Student: The target is the DUF1896 domain-containing protein, and the binder is a nanobody. Residues are numbered sequentially along each chain.

Target sequence: MTAIHFSYYELSLLAFLRESHPEKADDIPFVKERAAGASEAYAEAFNAGLPIAECIGIANNTLYAGLHFSRHDTISSVLWNEFSAEVPLEAVRETAIRLRPLLESIFAKYPISDEFAYMPEYNSLYTEITGFVQLKLEEDGIL

Starting nanobody: QVQLVESGGGLVQPGRSLRLSCAASGYGISINFAAWYRQAPGKQRELVASIFGPDNTKYADSVKGRFTISRDNGKNTVYLQMNSLKPEDTAVYYCNVGWGLYWGQGTQVTVSS

Folding the sequences together gives this model.
Amino acid sequence: MTAIHFSYYELSLLAFLRESHPEKADDIPFVKERAAGASEAYAEAFNAGLPIAECIGIANNTLYAGLHFSRHDTISSVLWNEFSAEVPLEAVRETAIRLRPLLESIFAKYPISDEFAYMPEYNSLYTEITGFVQLKLEEDGIL
Amino acid sequence: QVQLVESGGGLVQPGRSLRLSCAASGYGISINFAAWYRQAPGKQRELVASIFGPDNTKYADSVKGRFTISRDNGKNTVYLQMNSLKPEDTAVYYCNVGWGLYWGQGTQVTVSS
Repeated sequence: MTAIHFSYYELSLLAFLRESHPEKADDIPFVKERAAGASEAYAEAFNAGLPIAECIGIANNTLYAGLHFSRHDTISSVLWNEFSAEVPLEAVRETAIRLRPLLESIFAKYPISDEFAYMPEYNSLYTEITGFVQLKLEEDGIL
Repeated sequence: QVQLVESGGGLVQPGRSLRLSCAASGYGISINFAAWYRQAPGKQRELVASIFGPDNTKYADSVKGRFTISRDNGKNTVYLQMNSLKPEDTAVYYCNVGWGLYWGQGTQVTVSS
């Protein structure tokens, strides 16, 4: 268990968070705890005699648990699909970052999980976000 | 820092095919959104194709039916299959990941007889 192990998982998680969970990308204690957990899971699997590919998979499952559904990507996909005339692609990320805090009460109504994007309730969430963004753009005089 | 590396460009005759690849270098990332842009000399960069999630795709009208965007999550790689290439497809092609977050340096595609 060396600093090199934590550096790899820390960098991997940071890159993922910047892309899919930008609100978490500055939470260094969270990143360090997850990276340590992933290293520990790898070592346990390796010491149990599992193939390297399974050890990598177990470590990655630990590293990314609870993060496979992205609120940021969901908001971004609404902007990309439904508001492409109003929000050019190069503005989608910053717009989604600004919108996310305003959508917390909507997200809180849904059973968010790693599998949520495959559940029927995803369509209801998507529709609610679309309606909120529509109203927000109308308030701002863009629509 | 994550860097995107495009490959697969080159000089090709009209009517032929090329497959572009865009791979993350140095770190594993989840490529949930990706897009290909192109820029011909003297022109603005234009969106060619984009993909979000497993199969939500968009294409520029000029490439519909000829180009296909796809993704291999196991390899953190995005592809652009370009069939029936035309001289007007000549451009530098750029990969974008993360809704504008990461950009590649580009790969040249030249379609000339």

Tutor: Every structure and every change in binding discussed here is a computational model's prediction, not a laboratory observation.

Student: The first candidate makes one replacement in CDR1, p.Ile29Tyr. What does it do?

Tutor: Predicted binding is stronger, so Tyr29 enters the working design. Ile29 rests only on the target's Ala15. Tyr29 reaches the target's Phe16, Tyr64 and His68, and hydrogen-bonds to His68. A likely reason is that an aromatic ring with a hydroxyl suits this mixed aromatic and polar patch better than a small aliphatic chain.

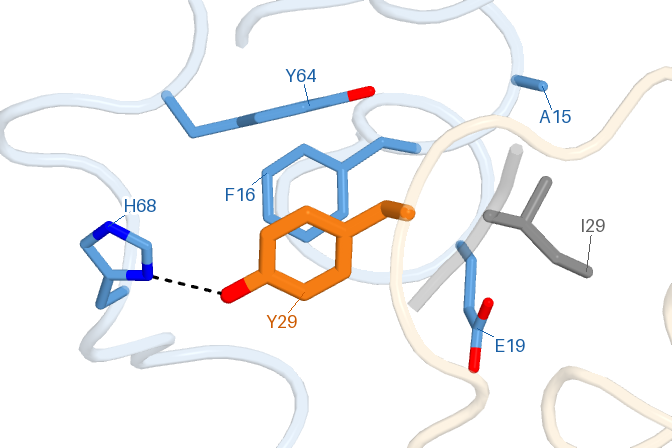
The p.Ile29Tyr replacement, with the old side chain in gray, the new one in orange and target residues including Phe16, Tyr64 and His68 in blue. Dashes in these pictures mark polar contacts in a single prediction; the discussion ignores those that don't recur across predictions.

Student: Next, two CDR1 replacements arrive together: p.Tyr27Asp and p.Phe33Tyr. How does that candidate fare?

Tutor: It is far less likely to bind, by the model, and the working design stays as it was. There, Tyr27 packs against the target's Glu19 and hydrogen-bonds to it, while Phe33 lies on the target's Trp80 and Leu89. The model finds no reliable placement for the double variant. Asp27 would put a negative charge near Glu19, which may repel it, but the pair can't show which replacement does the damage.

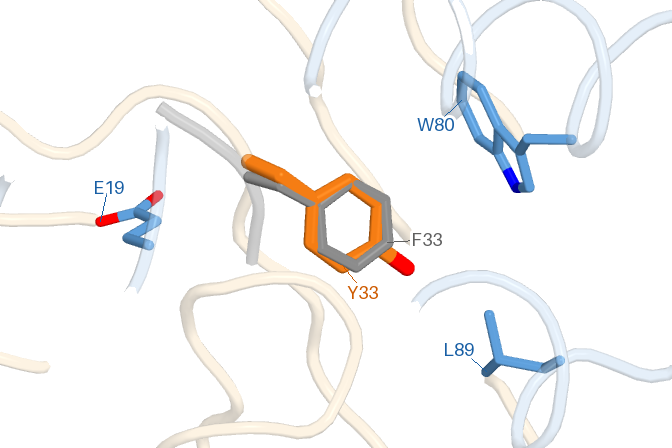
The p.Phe33Tyr replacement beside the target's Glu19, Trp80 and Leu89.

Student: What if position 27 keeps its ring and loses only the hydroxyl, as in p.Tyr27Phe?

Tutor: Predicted binding is weaker, and Tyr27 is kept. Phe27 loses the hydrogen bond to the target's Glu19 and hardly contacts it. The binder's Tyr29 picks up a hydrogen bond to Glu19 instead, yet that doesn't make up the difference. The inference is that the polar hydroxyl at 27 matters beside this acidic residue.

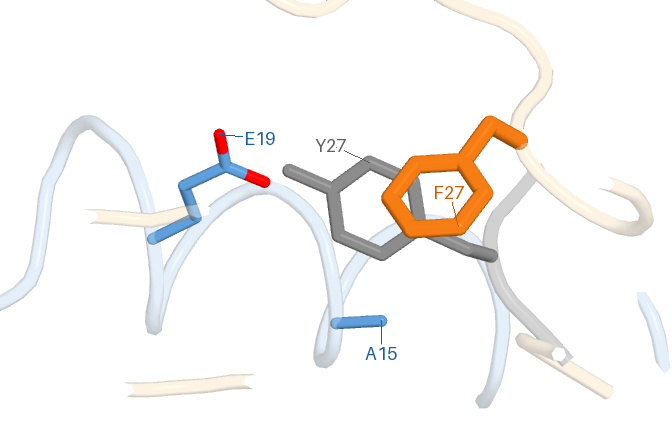
The p.Tyr27Phe replacement near the target's Ala15 and Glu19.

Student: Moving to CDR2, one candidate combines p.Ser50Phe with p.Lys58Arg. Does the larger pair help?

Tutor: Predicted binding is far weaker, so neither is carried forward. Ser50 hydrogen-bonds to the target's Trp80 and packs on it; Phe50 only packs. Arg58 keeps Lys58's contacts with Trp80, including the hydrogen bond to its backbone. Elsewhere, Phe33 loses Trp80 and Tyr37 loses its hydrogen bond to the target's Glu90. Perhaps the bulk of Phe50 disturbs its neighbors, though this candidate alone can't separate the two replacements.

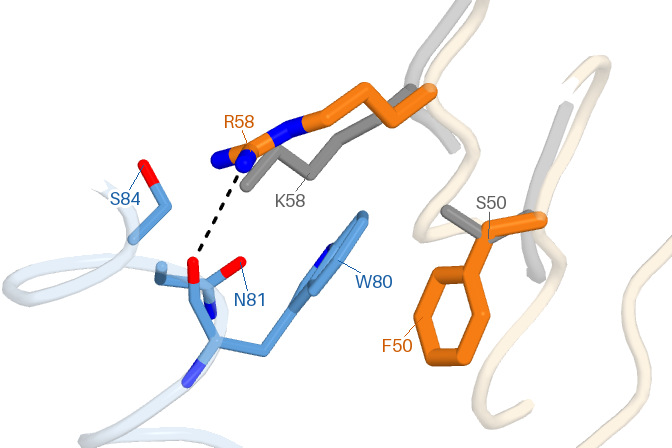
The p.Ser50Phe and p.Lys58Arg replacements around the target's Trp80, Asn81 and Ser84.

Student: In CDR3, p.Val97Thr swaps a greasy side chain for a polar one of similar size. What follows?

Tutor: The candidate is more likely to bind, by the model, and Thr97 joins the working design. Val97 has only a marginal contact with the target's Glu19, and Thr97 has no steady target contact at all. Meanwhile Tyr29 gains hydrogen bonds to Glu19 and to the backbone of Ala15. The benefit may therefore be indirect, but the contacts don't show how Thr97 would cause it.

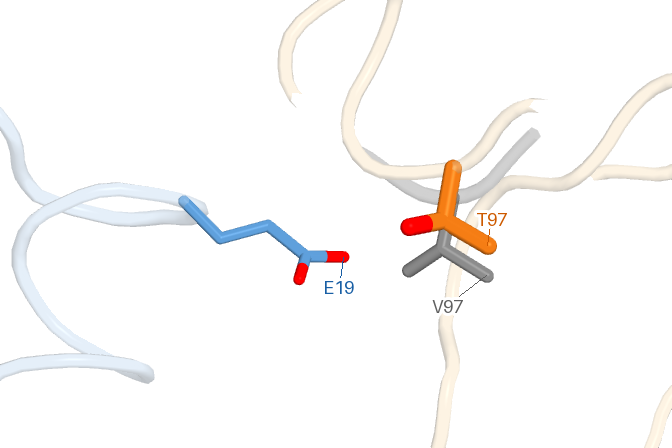
The p.Val97Thr replacement near the target's Glu19.

Student: Back in CDR1, p.Tyr29Val comes together with p.Ala35Pro. Where does that lead?

Tutor: To far weaker predicted binding; the working design keeps Tyr29 and Ala35. Tyr29 now packs on the target's Ala15, Phe16, Glu19 and Tyr64, besides its two hydrogen bonds. Ala35 makes only slight contact with Leu89. No dependable pose emerges for the variant. Val29 can't supply a ring or a hydroxyl, and Pro35 may stiffen the chain, but their effects remain entangled.

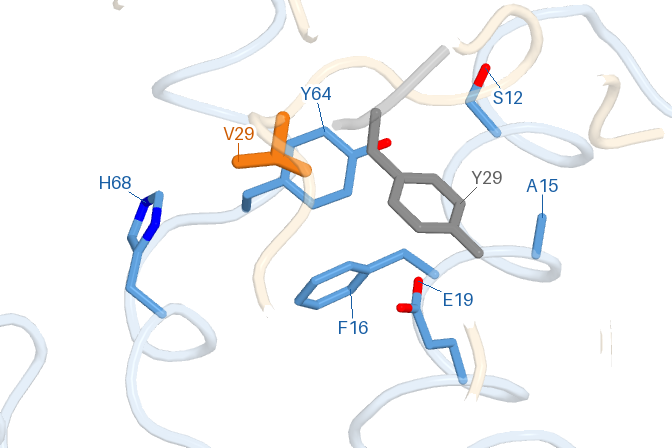
The p.Tyr29Val replacement among target residues including Ala15, Phe16, Glu19 and Tyr64.

Student: Would a flexible hydrophobic chain do at position 33, with p.Phe33Met?

Tutor: Predicted binding is weaker, so Phe33 remains. Met33 still packs on the target's Leu89 but gives up Trp80. The binder's Trp99 also loses its hydrogen bond to the target's Asp73, and Phe52 loses contact with that residue; Ala35's new packing on Leu89 doesn't compensate. An aromatic ring probably suits Trp80 better here.

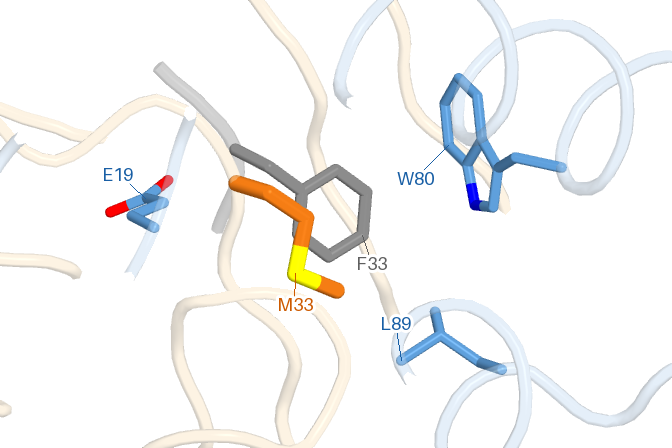
The p.Phe33Met replacement near the target's Glu19, Trp80 and Leu89.

Student: And a charged side chain at 29, p.Tyr29Glu?

Tutor: That candidate is less likely to bind, by the model, and isn't adopted. Glu29 retains only the packing on the target's Tyr64, losing both of Tyr29's hydrogen bonds. In CDR2, Phe52 and Asn56 also lose contact with Trp80. Placing a negative charge near the target's Glu19 is a plausible cause.

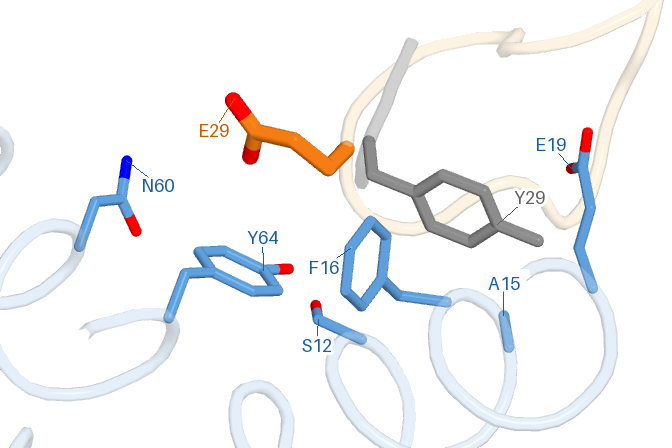
The p.Tyr29Glu replacement near target residues including Ala15, Phe16, Glu19 and Tyr64.

Student: Now two neighbors in CDR3 change together: p.Leu101Val and p.Tyr102Asn. What is predicted?

Tutor: Far weaker binding, with both original residues retained. Leu101 packs on the target's Arg18, Glu19 and Arg93, while Tyr102 only grazes Ala15, Arg18 and Glu19. The model can't place the variant with confidence. Both side chains shrink, so lost coverage is a reasonable guess, but blame can't be divided between them.

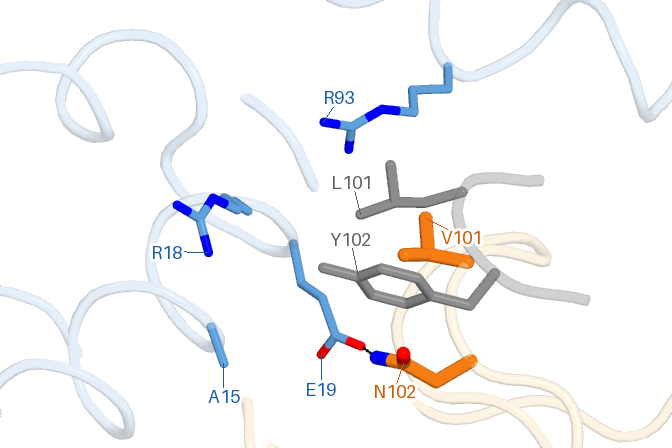
The p.Leu101Val and p.Tyr102Asn replacements near the target's Ala15, Arg18, Glu19 and Arg93.

Student: Another pair spans two loops: p.Ser50Tyr in CDR2 and p.Leu101Gln in CDR3. Any better?

Tutor: No: this candidate is far less likely to bind, by the model, and the working design is unchanged. Ser50's hydrogen bond to the target's Trp80 and Leu101's packing on Arg18, Glu19 and Arg93 are both put at risk, and no trustworthy pose results. Tyr50 is much bulkier and Gln101 more polar, yet either could be responsible.

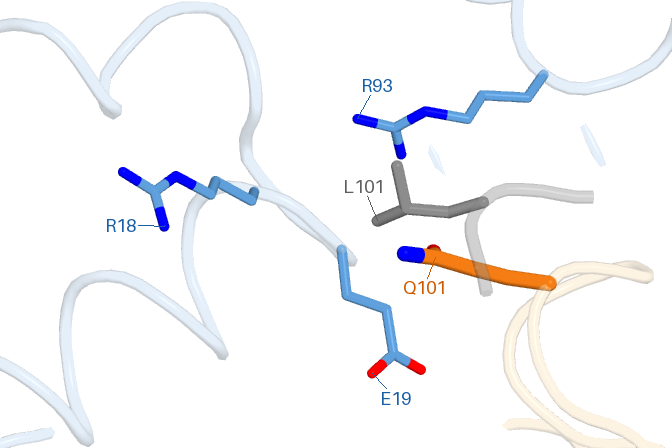
The p.Leu101Gln replacement near the target's Arg18, Glu19 and Arg93.

Student: Can p.Lys58Arg be judged by itself?

Tutor: Yes, and predicted binding is far weaker, so Lys58 stays. That is puzzling from the contacts: Arg58 keeps its packing on the target's Trp80 and the hydrogen bond to that residue's backbone, then adds hydrogen bonds to Asn81's backbone and to Ser84. The one listed loss is Phe52's contact with Asp73, which hardly explains so large a drop. It does show that Arg58 alone is costly, even without Phe50.

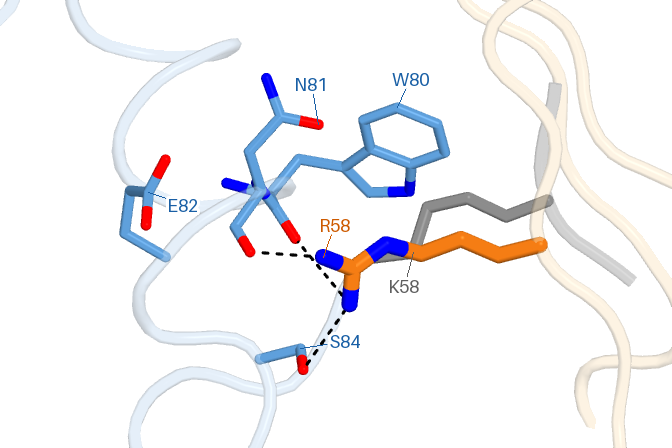
The p.Lys58Arg replacement near the target's Trp80, Asn81, Glu82 and Ser84.

Student: What about p.Phe33Pro, back in CDR1?

Tutor: Predicted binding is far weaker, and Phe33 is kept again. Its packing on the target's Trp80 and Leu89 has no reliable counterpart in the variant. Proline lacks the aromatic ring and restricts the backbone, so either could contribute.

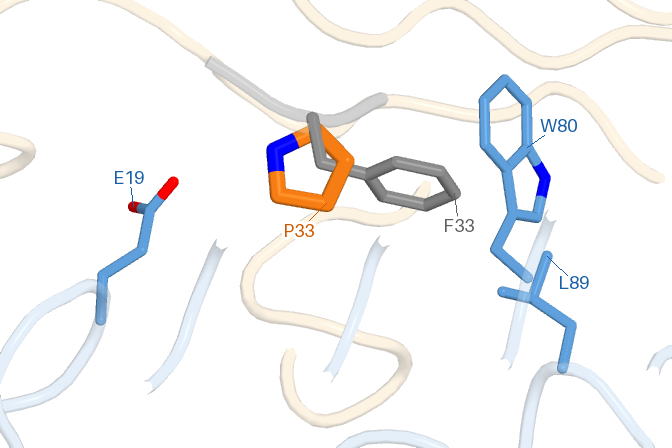
The p.Phe33Pro replacement laid onto the earlier design's pose, near the target's Glu19, Trp80 and Leu89.

Student: Position 29 has one more replacement to consider, the small, uncharged p.Tyr29Asn. Is polarity enough?

Tutor: Apparently not: predicted binding is weaker, and Tyr29 holds its place. Asn29 still packs on the target's Phe16 and Tyr64, but contact with Ala15 and Glu19 disappears, along with both hydrogen bonds. A likely reason is that asparagine is too small to replace the tyrosine's ring and hydroxyl.

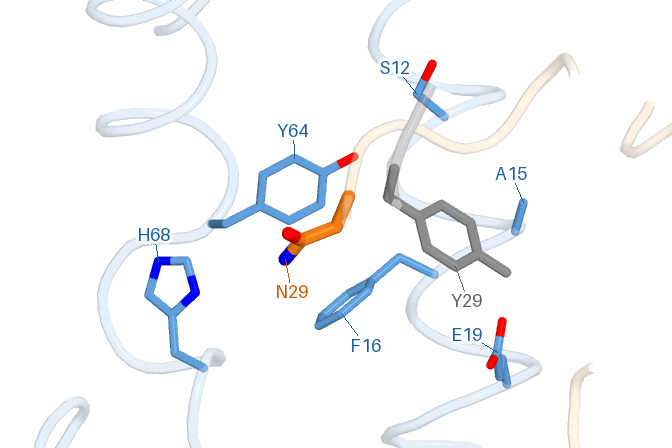
The p.Tyr29Asn replacement among target residues including Ala15, Phe16, Glu19 and Tyr64.

Student: The next candidate pairs p.Phe52Leu in CDR2 with p.Trp99Phe in CDR3. Does trimming both side chains pay?

Tutor: Predicted binding is stronger, and both replacements enter the working design. Leu52 keeps the target's Ser77 and Trp80 but drops Asp73. Phe99 gives up Trp99's hydrogen bond to Asp73 and its contact with Ser77, keeps Ser76, Trp80, Val92 and Arg93, and gains Leu89. Smaller hydrophobic side chains may fit better here, but the contacts don't settle it, and the credit belongs to the pair.

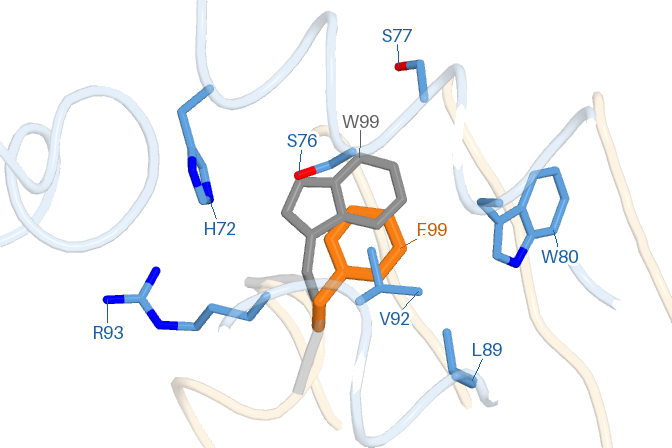
The p.Trp99Phe replacement near target residues including Ser76, Trp80, Leu89 and Arg93.

Student: And p.Phe99Asp, at that same CDR3 position?

Tutor: It is far less likely to bind, by the model, so Phe99 remains. The packing on the target's Ser76, Trp80, Leu89, Val92 and Arg93 is no longer confidently modelled. A small charged side chain probably can't replace an aromatic one on this largely hydrophobic surface, even with Arg93 nearby.

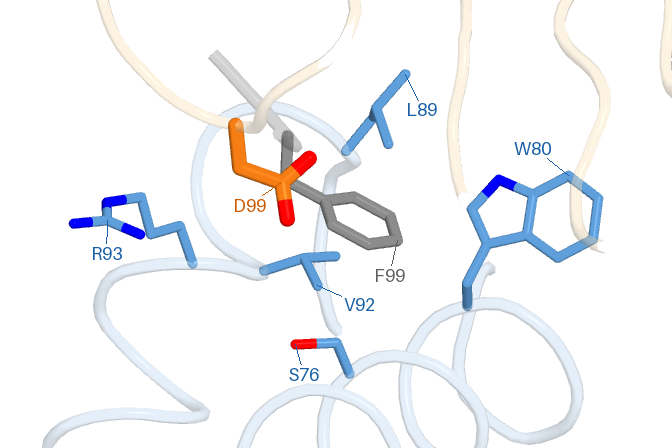
The p.Phe99Asp replacement laid onto the earlier design's pose, near the target's Ser76, Trp80, Leu89, Val92 and Arg93.

Student: Which design finishes best, then?

Tutor: The one carrying Tyr29, Leu52, Thr97 and Phe99, whose predicted binding is far stronger than the starting nanobody's.

Final nanobody: QVQLVESGGGLVQPGRSLRLSCAASGYGYSINFAAWYRQAPGKQRELVASILGPDNTKYADSVKGRFTISRDNGKNTVYLQMNSLKPEDTAVYYCNTGFGLYWGQGTQVTVSS

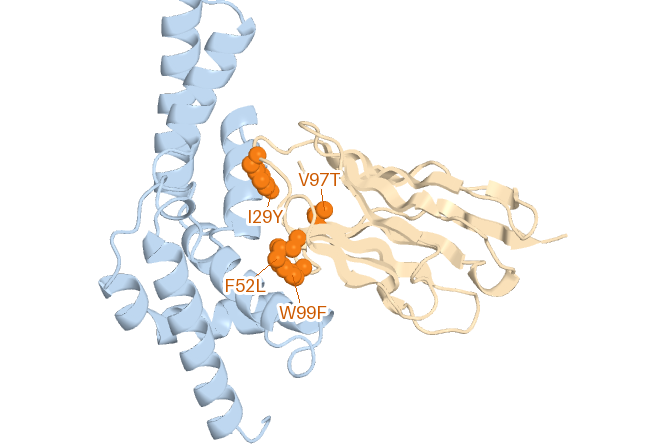
The whole final complex, with the target in pale blue, the nanobody in pale orange and the side chains changed from the start as orange spheres.

Student: What does this target want from a binder?

Tutor: The predictions favor aromatic side chains with hydroxyls at 27 and 29, facing the target's Glu19 and, for 29, the Ala15 and Phe16 surface. Removing the hydroxyl at 27 weakens predicted binding, as does putting glutamate or asparagine at 29.

Around the target's Trp80 and Leu89, they favor phenylalanine at 33 over methionine or proline, and a hydrophobic aromatic at 99 rather than aspartate. Leu52 looks favorable too, though only alongside Phe99. Lysine is preferred at 58, where even the similar arginine is costly for reasons the contacts leave unclear. Thr97 helps without a steady contact of its own.

Keeping Ser50 and Leu101 is the cautious choice: the candidates that alter them do badly, but always with another replacement present. Above all, avoid acidic side chains near Glu19 and the loss of aromatic packing on Trp80.